# Mutating a minibinder against an NTF2 family protein

The target is a nuclear transport factor 2 (NTF2) family protein from Azospirillum. Its site spans a helix, several strands and their loops, mixing nonpolar side chains with charged ones. All structures and outcomes here are computed rather than measured, and real binding may differ.

Target: MWEQEQLALQCCERMSRRFYWLLDRHETDQILGMVHEACTWMRAGAPHTGHEAMRRIMDGRPRDVLGRHLVCNAVAGMTGPDEIEVTFDLLYQAAPKPAEPGGPALPQPARLLSGLDRYRREGGAWTLVFKEVPPLF

Starting binder, 84 residues: GKLSDREKQSLFSIFVKNKDKDGLIKLFSSLGAKKENFSVIEEALEELEKNPSLDVVDVLSIVAKKLAKIDKNALVNVTMVFFP

Structure prediction before any mutation:
């Protein structure tokens, strides 16, 4: 049904936004809960496949850095009967973590990246199977 | 003996080109978290950015700990470049 397809598109789009909301908060276990165990995360042209590889990436992120990833202009589309791709812009800004919450910090210039997430449906659930987010410039 | 900065830079380039994770870990681990090592660390990071590999994550964990003590702005840049 068209309505079920639209709900699936919206669900996957929301999952792409939620990934970064969780990443900024170092919620690795919650991220992996929406990630297929054979998911490939492409980083600088190199594949990282599976939960253990992705966990190493996420847990390797320095905690002395405060950042936010803003998912913008996300568009979800069906690319097969059990496959959805979400394309989006990613604006990432970060600064040294201030000594106190809300304290002064001087951010680095933001980075603009171009993202592609692919989701696959198995057993009625959509999970992330592929992510690639190269810098736009 | 201690290696000069130029010799260290040459070893980094060789280890990056050959994807020698253990060599990179050893060489970065031998560098103190001191400002005098900053230029060598920055040049090595430029080489890693140009030649990415799976092993970069483990190496960058070591580098991040050193940069946290040397230059927090450099730490932010490494995070944004290698962990976007």
């Amino acid at each position: 049904m068209w309505e079920q397809e639209q709900l699936a598109l919206q669900c996957c789009e929301r999952m792409s936004r939620r990934f970064y909301w969780l990443l900024d908060r170092h919620e690795t276990d919650q991220i992996l809960g929406m990630v297929h165990e054979a998911c490939t995360w492409m980083r600088a042209g190199a594949p990282h496949t599976g939960h253990e590889a992705m966990r190493r990436i996420m847990d390797g992120r320095p905690r002395d850095v405060l950042g936010r990833h803003l998912v913008c202009n996300a568009v979800a589309g069906m690319t097969g009967p059990d496959e959805i791709e979400v394309t989006f812009d990613l604006l990432y800004q970060a600064a040294p973590k201030p000594a106190e919450p809300g304290g002064p910090a001087l951010p680095q210039p933001a980075r603009l990246l171009s993202g592609l997430d692919r989701y696959r449906r198995e057993g009625g659930a959509w999970t992330l199977v592929f992510k690639e987010v190269p810098p736009l410039f | 003996g201690k290696l000069s900065d130029r010799e260290k830079q040459s070893l980094f380039s060789i280890f990056v080109k050959n994807k020698d994770k253990d060599g990179l870990i050893k060489l970065f681990s031998s560098l103190g978290a001191k400002k005098e090592n900053f230029s060598v660390i920055e040049e090595a990071l430029e080489e890693l950015e140009k030649n990415p590999s799976l092993d970069v994550v483990d190496v960058l964990s070591i580098v991040a700990k050193k940069l946290a003590k040397i230059d927090k702005n450099a730490l932010v840049n490494v995070t944004m470049v290698f962990f976007p």

Each mutant alters the binder and is compared with the running best, initially this starting design.

## Lys72Trp, Val76Ala, Pro84Phe

Will these mutations let the binder engage the target more strongly?

Result: No, far less strongly, by prediction. Originally, Lys72 and Val76 meet the target around Pro96, and Pro84 rests on target Tyr92 and Leu113. The mutant cannot be placed reliably, and no single mutation can be blamed.

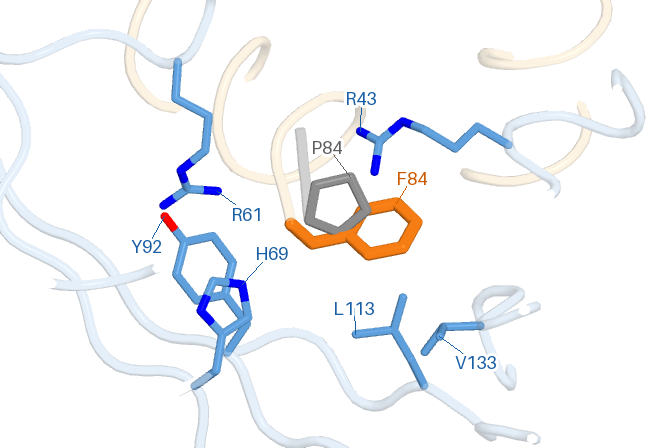
Pro84Phe near target Tyr92 and Leu113, with the old side chain gray, the new one orange and target residues blue. Each close-up shows one of several predicted models, with close polar atoms joined by dashes; only those that persist from model to model count as bonds in the text.

## Val57Ile

What is Val57Ile's predicted effect on binding?

Result: Negative. Isoleucine keeps valine's contact with target Ile57 and reaches target Arg56, but binder Asp58 loses its salt bridge to that arginine. The extra bulk may disturb the pairing.

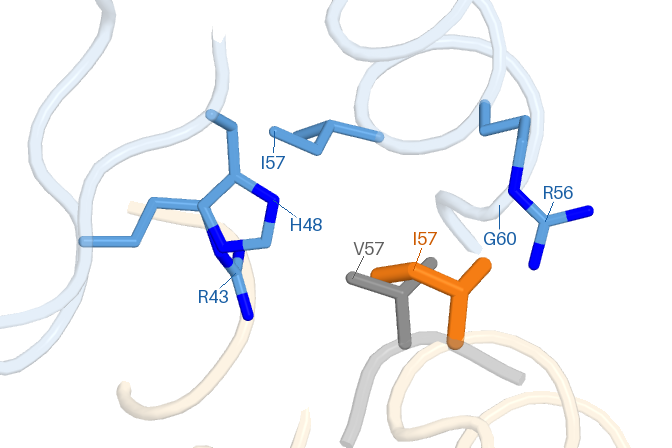
Val57Ile near target Arg56 and Ile57.

## Pro84Trp

Would Pro84Trp bind any differently from the running best?

Result: Yes, more weakly, as modelled. Tryptophan retains target Tyr92 and Leu113 and adds Val133, but binder Met80 loses its backbone hydrogen bond to target Arg111. Accommodating the large ring may shift the nearby backbone.

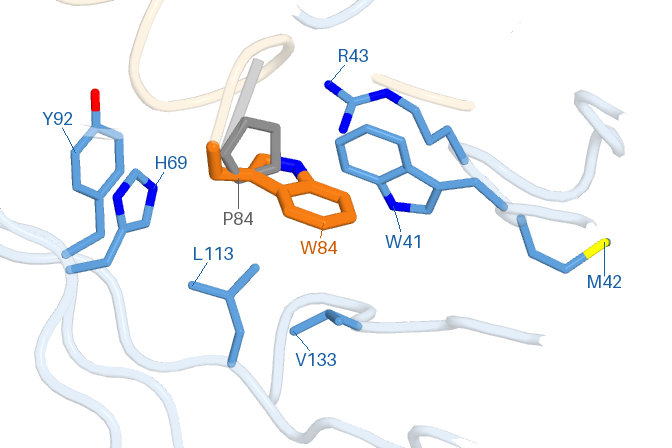
Pro84Trp near target Tyr92, Leu113 and Val133.

## Gln9Tyr, Leu75Ala

Can this pair be regarded as beneficial for engagement?

Result: Yes, it is predicted to be beneficial, and both mutations carry forward. Tyr9 lies against target Ala44, where glutamine had no steady partner. Ala75 gives up leucine's packing on target Pro62 and only grazes Val65. Binder Asp5 also gains a salt bridge to target Arg111, so a better seated first helix may outweigh the loss.

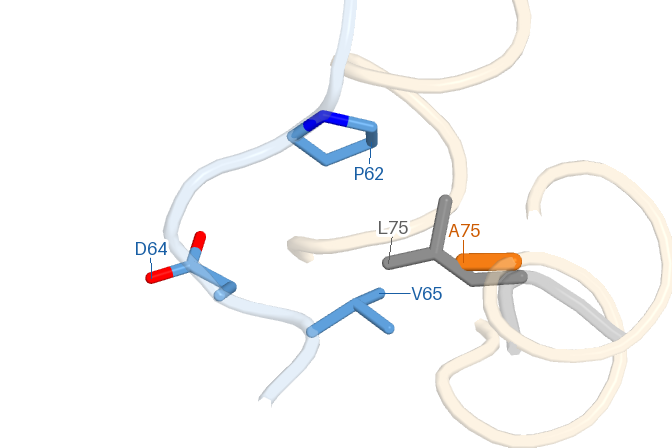
Leu75Ala near target Pro62 and Val65.

## Thr79Ser

Will Thr79Ser let the binder engage more strongly?

Result: No, weaker engagement is expected. Serine trades threonine's packing against target Val65 for a hydrogen bond to target Tyr92, which apparently does not repay the missing methyl group.

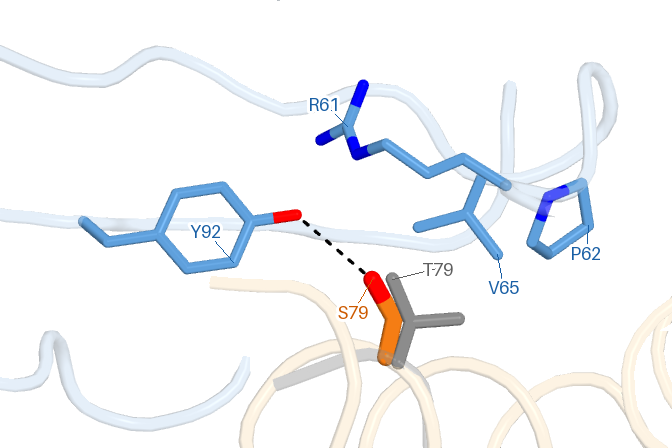
Thr79Ser near target Val65 and Tyr92.

## Met80Gln, Phe83Gln, Pro84Glu

What is the computed effect of this trio on binding?

Result: Strongly negative. Met80 and Pro84 cover target Tyr92, while Phe83 lies on target Gly60 and Arg61. Their polar replacements yield no dependable pose, plausibly because a nonpolar cluster disappears.

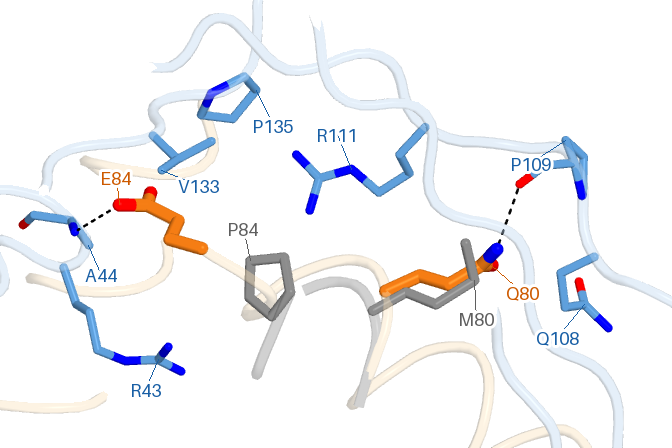
Met80Gln and Pro84Glu near target Arg43 and Arg111.

## Ser4Thr, Arg6Lys, Lys72Pro

Would this mutant bind any differently from the running best?

Result: Yes, more strongly by prediction, and all three mutations carry forward. Position 4 still has no steady contact, and Pro72 keeps lysine's contact with target Pro96. Lys6 retains target Ala44 and adds Gly45, while binder Tyr9 gains target Ala46. Wider coverage of this turn may explain the gain, though no mutation is isolated.

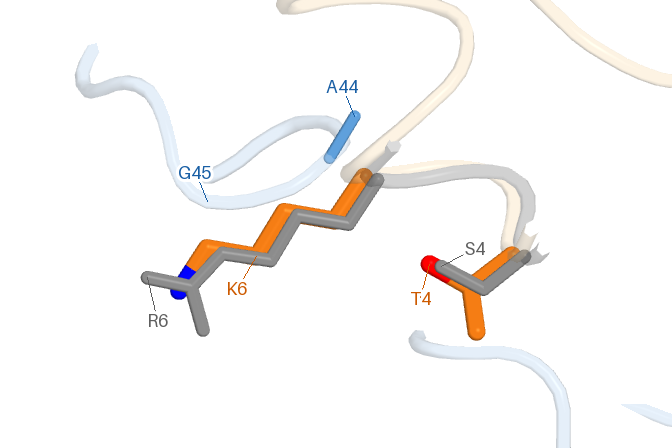
Arg6Lys and Ser4Thr with target Ala44 and Gly45.

## Met80Gln

Can Met80Gln alone be regarded as beneficial?

Result: No, it is predicted to be highly detrimental. Glutamine keeps the backbone bond to target Arg111 and adds a hydrogen bond to the Pro109 backbone, but loses packing on target Gln93, Gln108 and Ala110. An amide is probably costlier to bury here than methionine.

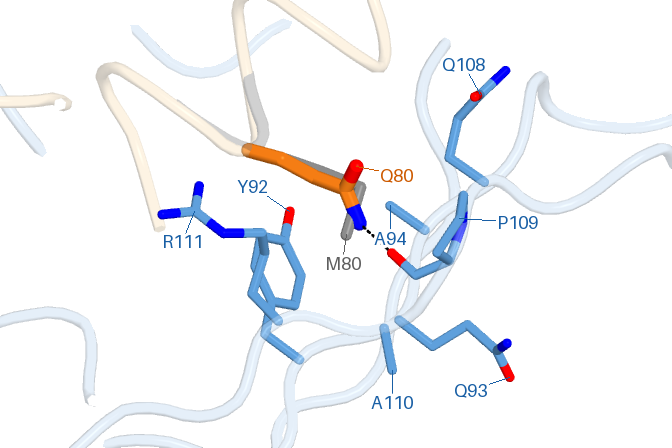
Met80Gln near target Tyr92, Pro109 and Ala110.

## Lys65Met, Ala75Gly, Val76Gln

Will these mutations strengthen engagement?

Result: No, modelled engagement weakens. Met65 cannot make lysine's hydrogen bond to the target Asp59 backbone. Gln76 bonds to the target Leu106 backbone but leaves Val65, Ala94 and Ala95. Gly75, like alanine, only brushes target Val65, and may loosen its own helix.

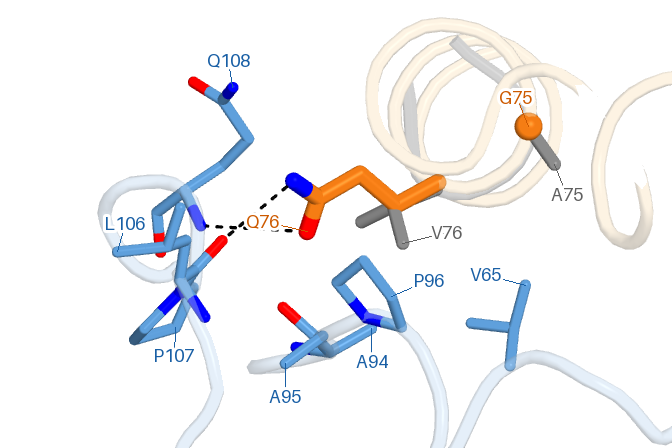
Val76Gln and Ala75Gly near target Val65, Pro96 and Leu106.

## Met80Phe

What is the expected effect of Met80Phe on binding?

Result: Strongly negative. The ring keeps target Tyr92 but loses Gln93 and Ala110, and binder Asp5 and Lys6 lose contacts too. Being nonpolar seems insufficient here; methionine's flexible shape may matter.

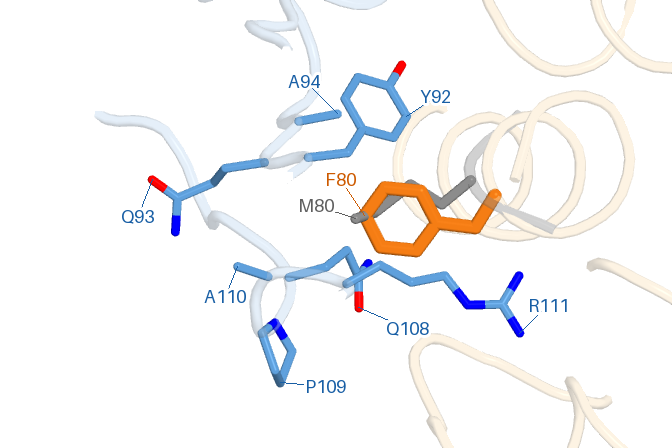
Met80Phe near target Tyr92, Gln93 and Ala110.

## Asp5His

Would Asp5His bind any differently from the running best?

Result: Yes, more weakly, as computed. Aspartate pairs with target Arg111 and touches Pro135, whereas histidine finds no steady partner. The negative charge probably helps hold the first helix in place.

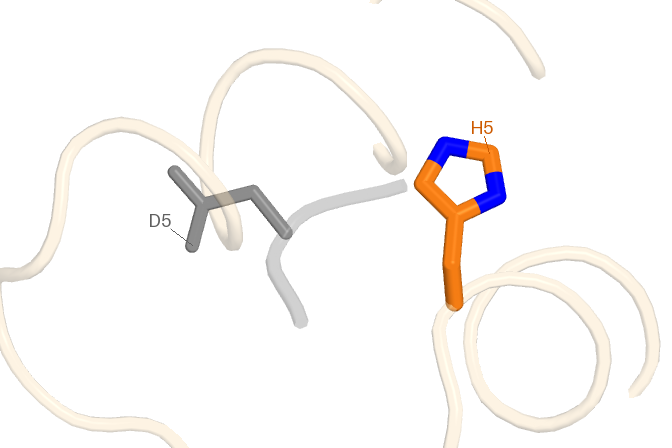
Asp5His, with the old binder laid onto the new pose and no target residue close enough to draw.

## Ala64Gly, Lys69His, Val76Gln

Can this combination be regarded as beneficial?

Result: No, it is modelled as highly detrimental. Beforehand, Ala64 touches target Pro62, Lys69 pairs with target Asp64, and Val76 nestles between target Val65 and Pro96. The mutant has no reliable placement, so which loss matters most is unclear.

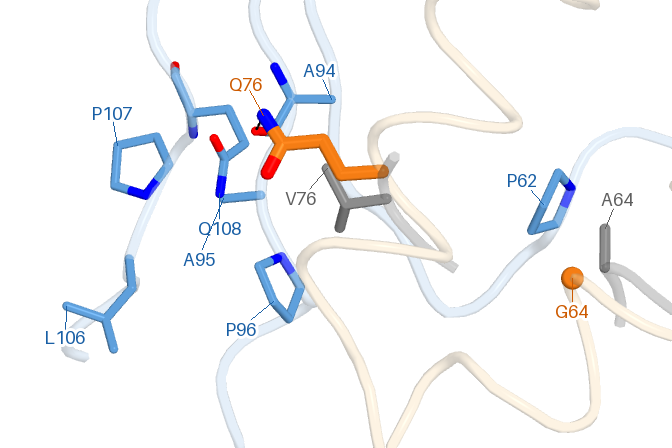
Val76Gln and Ala64Gly near target Pro62 and Pro96.

## Asn77His, Phe82Gln

Will this pair let the binder engage more strongly?

Result: No, far less strongly, by prediction. His77 loses asparagine's contact with target Gln108, while Gln82 preserves the backbone bond to target Arg43. These modest contact changes do not explain so large a drop.

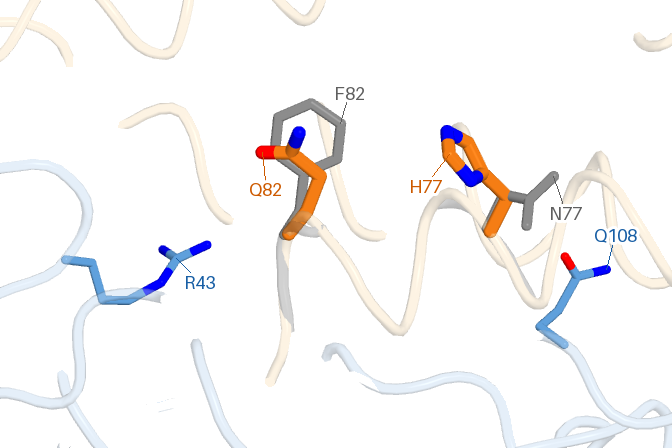
Phe82Gln and Asn77His near target Arg43 and Gln108.

## Asp55Ser, Phe82Arg

What is this pair's predicted effect on binding?

Result: Strongly negative. Asp55 had a salt bridge to target Arg56, and Phe82 a backbone bond to target Arg43; now no trustworthy pose emerges. Making the binder more positive beside these arginines may cause repulsion.

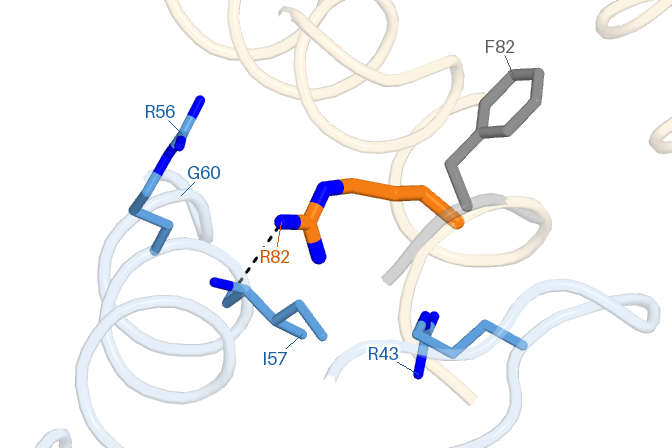
Phe82Arg near target Arg43 and Arg56.

## Val57Ala, Asp58Ser, Val76Ala

Would this mutant bind any differently from the running best?

Result: Yes, far more weakly, as modelled. Ala57 lets go of target Arg56 and Ile57, Ser58 forfeits the salt bridge to target Arg56, and Ala76 retains only target Ala95. The shorter side chains probably leave gaps.

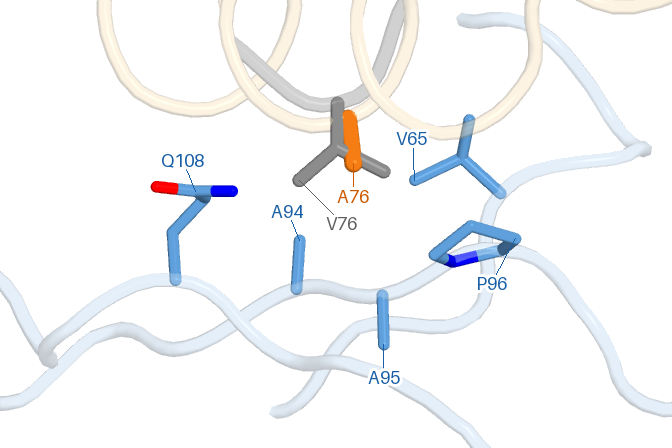
Val76Ala near target Val65, Ala95 and Pro96.

## Asp58Glu, Lys65Asp, Asn77Gln

Can these mutations be regarded as beneficial?

Result: No, they are expected to be highly detrimental. Glu58 loses the salt bridge to target Arg56 despite keeping its charge, suggesting that length matters. Asp65 loses lysine's hold on target Asp59 and Gly60, and Gln77 merely skims target Gln108.

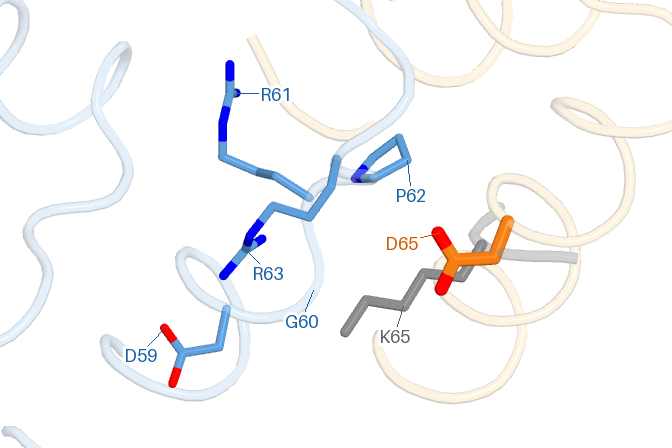
Lys65Asp near target Asp59, Gly60 and Pro62.

## Pro84Val

Will Pro84Val let the binder engage more strongly?

Result: Yes, more strongly by prediction, and it carries forward. Valine keeps target Tyr92 and Leu113 and makes a backbone hydrogen bond to target Arg43. Proline showed that bond in an earlier design, so it may not be the whole explanation. A compact nonpolar side chain seems to fit better here than a large ring.

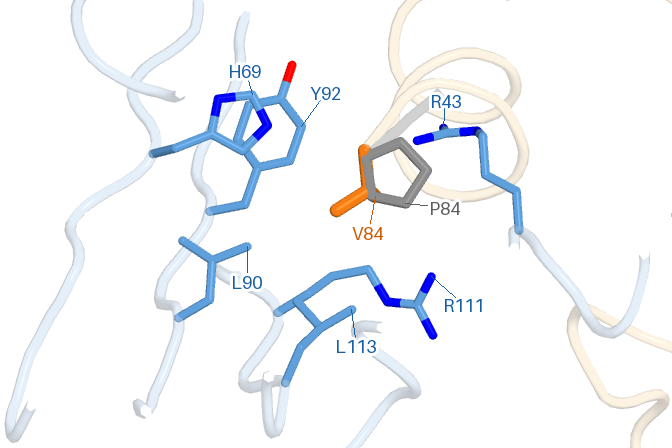
Pro84Val near target Arg43, Tyr92 and Leu113.

## Ser61Gln, Ala68Tyr

What is this pair's computed effect on binding?

Result: Strongly negative. Ser61 had bonded to the target Gly60 backbone, and Ala68 had rested against target Asp64. The mutant finds no convincing pose, perhaps because larger side chains crowd this close approach.

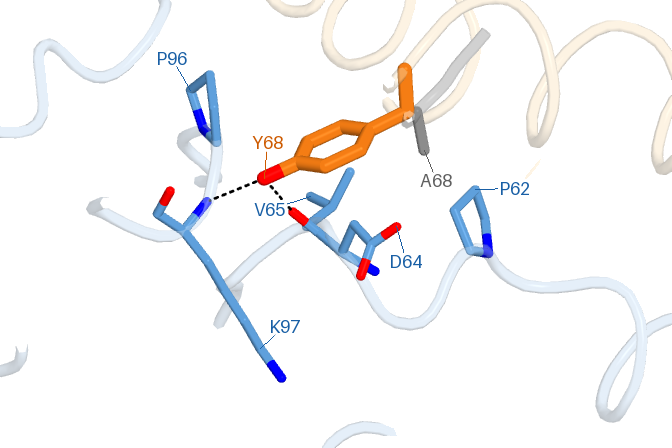
Ala68Tyr near target Asp64 and Val65.

## Ala64Ile, Met80Tyr

Would this mutant bind any differently from the running best?

Result: Yes, more weakly, by prediction. Ile64 still touches target Pro62. Tyr80 adds hydrogen bonds to the target backbone at Ala94, Gln108 and Pro109 but loses Ala110, while binder Ser61 and Phe83 lose their bonds to the target backbone. Added bulk at either position may displace these neighbours.

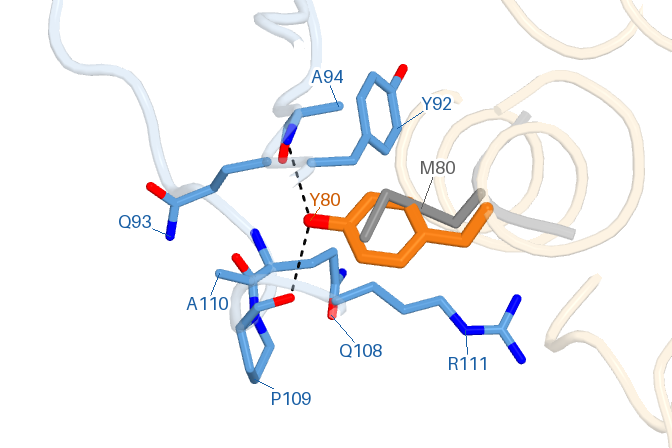
Met80Tyr near target Ala94, Gln108 and Pro109.

## What this target wants

The overall best design carries Ser4Thr, Arg6Lys, Gln9Tyr, Lys72Pro, Leu75Ala and Pro84Val. It has a confidently modelled interface and is predicted to bind far better than the start.

Final binder: GKLTDKEKYSLFSIFVKNKDKDGLIKLFSSLGAKKENFSVIEEALEELEKNPSLDVVDVLSIVAKKLAKIDPNAAVNVTMVFFV

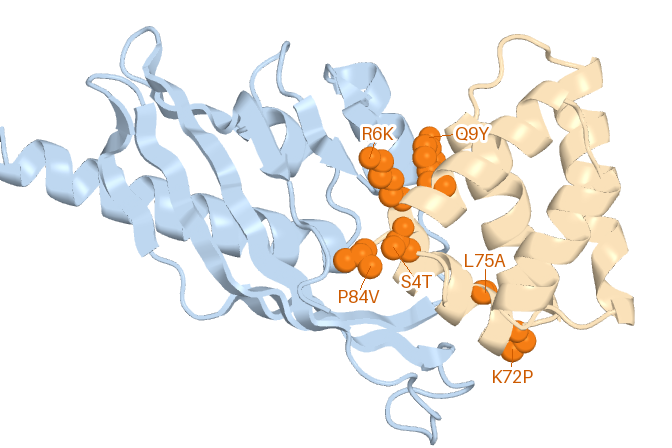
The final complex, with the target pale blue, the binder pale orange and side chains that differ from the start as orange spheres.

The predictions favor closely fitting nonpolar side chains toward the binder's C-terminus: Val76 between target Val65 and Pro96, flexible Met80 against target Tyr92 and Ala110, and compact Val84 on target Tyr92 and Leu113. Threonine is preferred to serine at binder position 79, and backbone hydrogen bonds to target Arg43, Arg61 and Arg111 secure this stretch.

Elsewhere they favor complementary charges, with binder Asp5, Asp58 and Lys69 facing target Arg111, Arg56 and Asp64 respectively. Binder Lys6 and Tyr9 cover the target's Ala44 turn, while binder Val57, Lys65 and the small Ser61, Ala64 and Ala68 follow the target from Arg56 to Asp64, although most of these are tested only in combination.

The predictions disfavor aromatic or polar replacements at binder positions 80 and 84, along with combinations that shrink Val76 or make it polar, replace Phe82, or break salt bridges. A new hydrogen bond is not expected to compensate for lost packing at this site.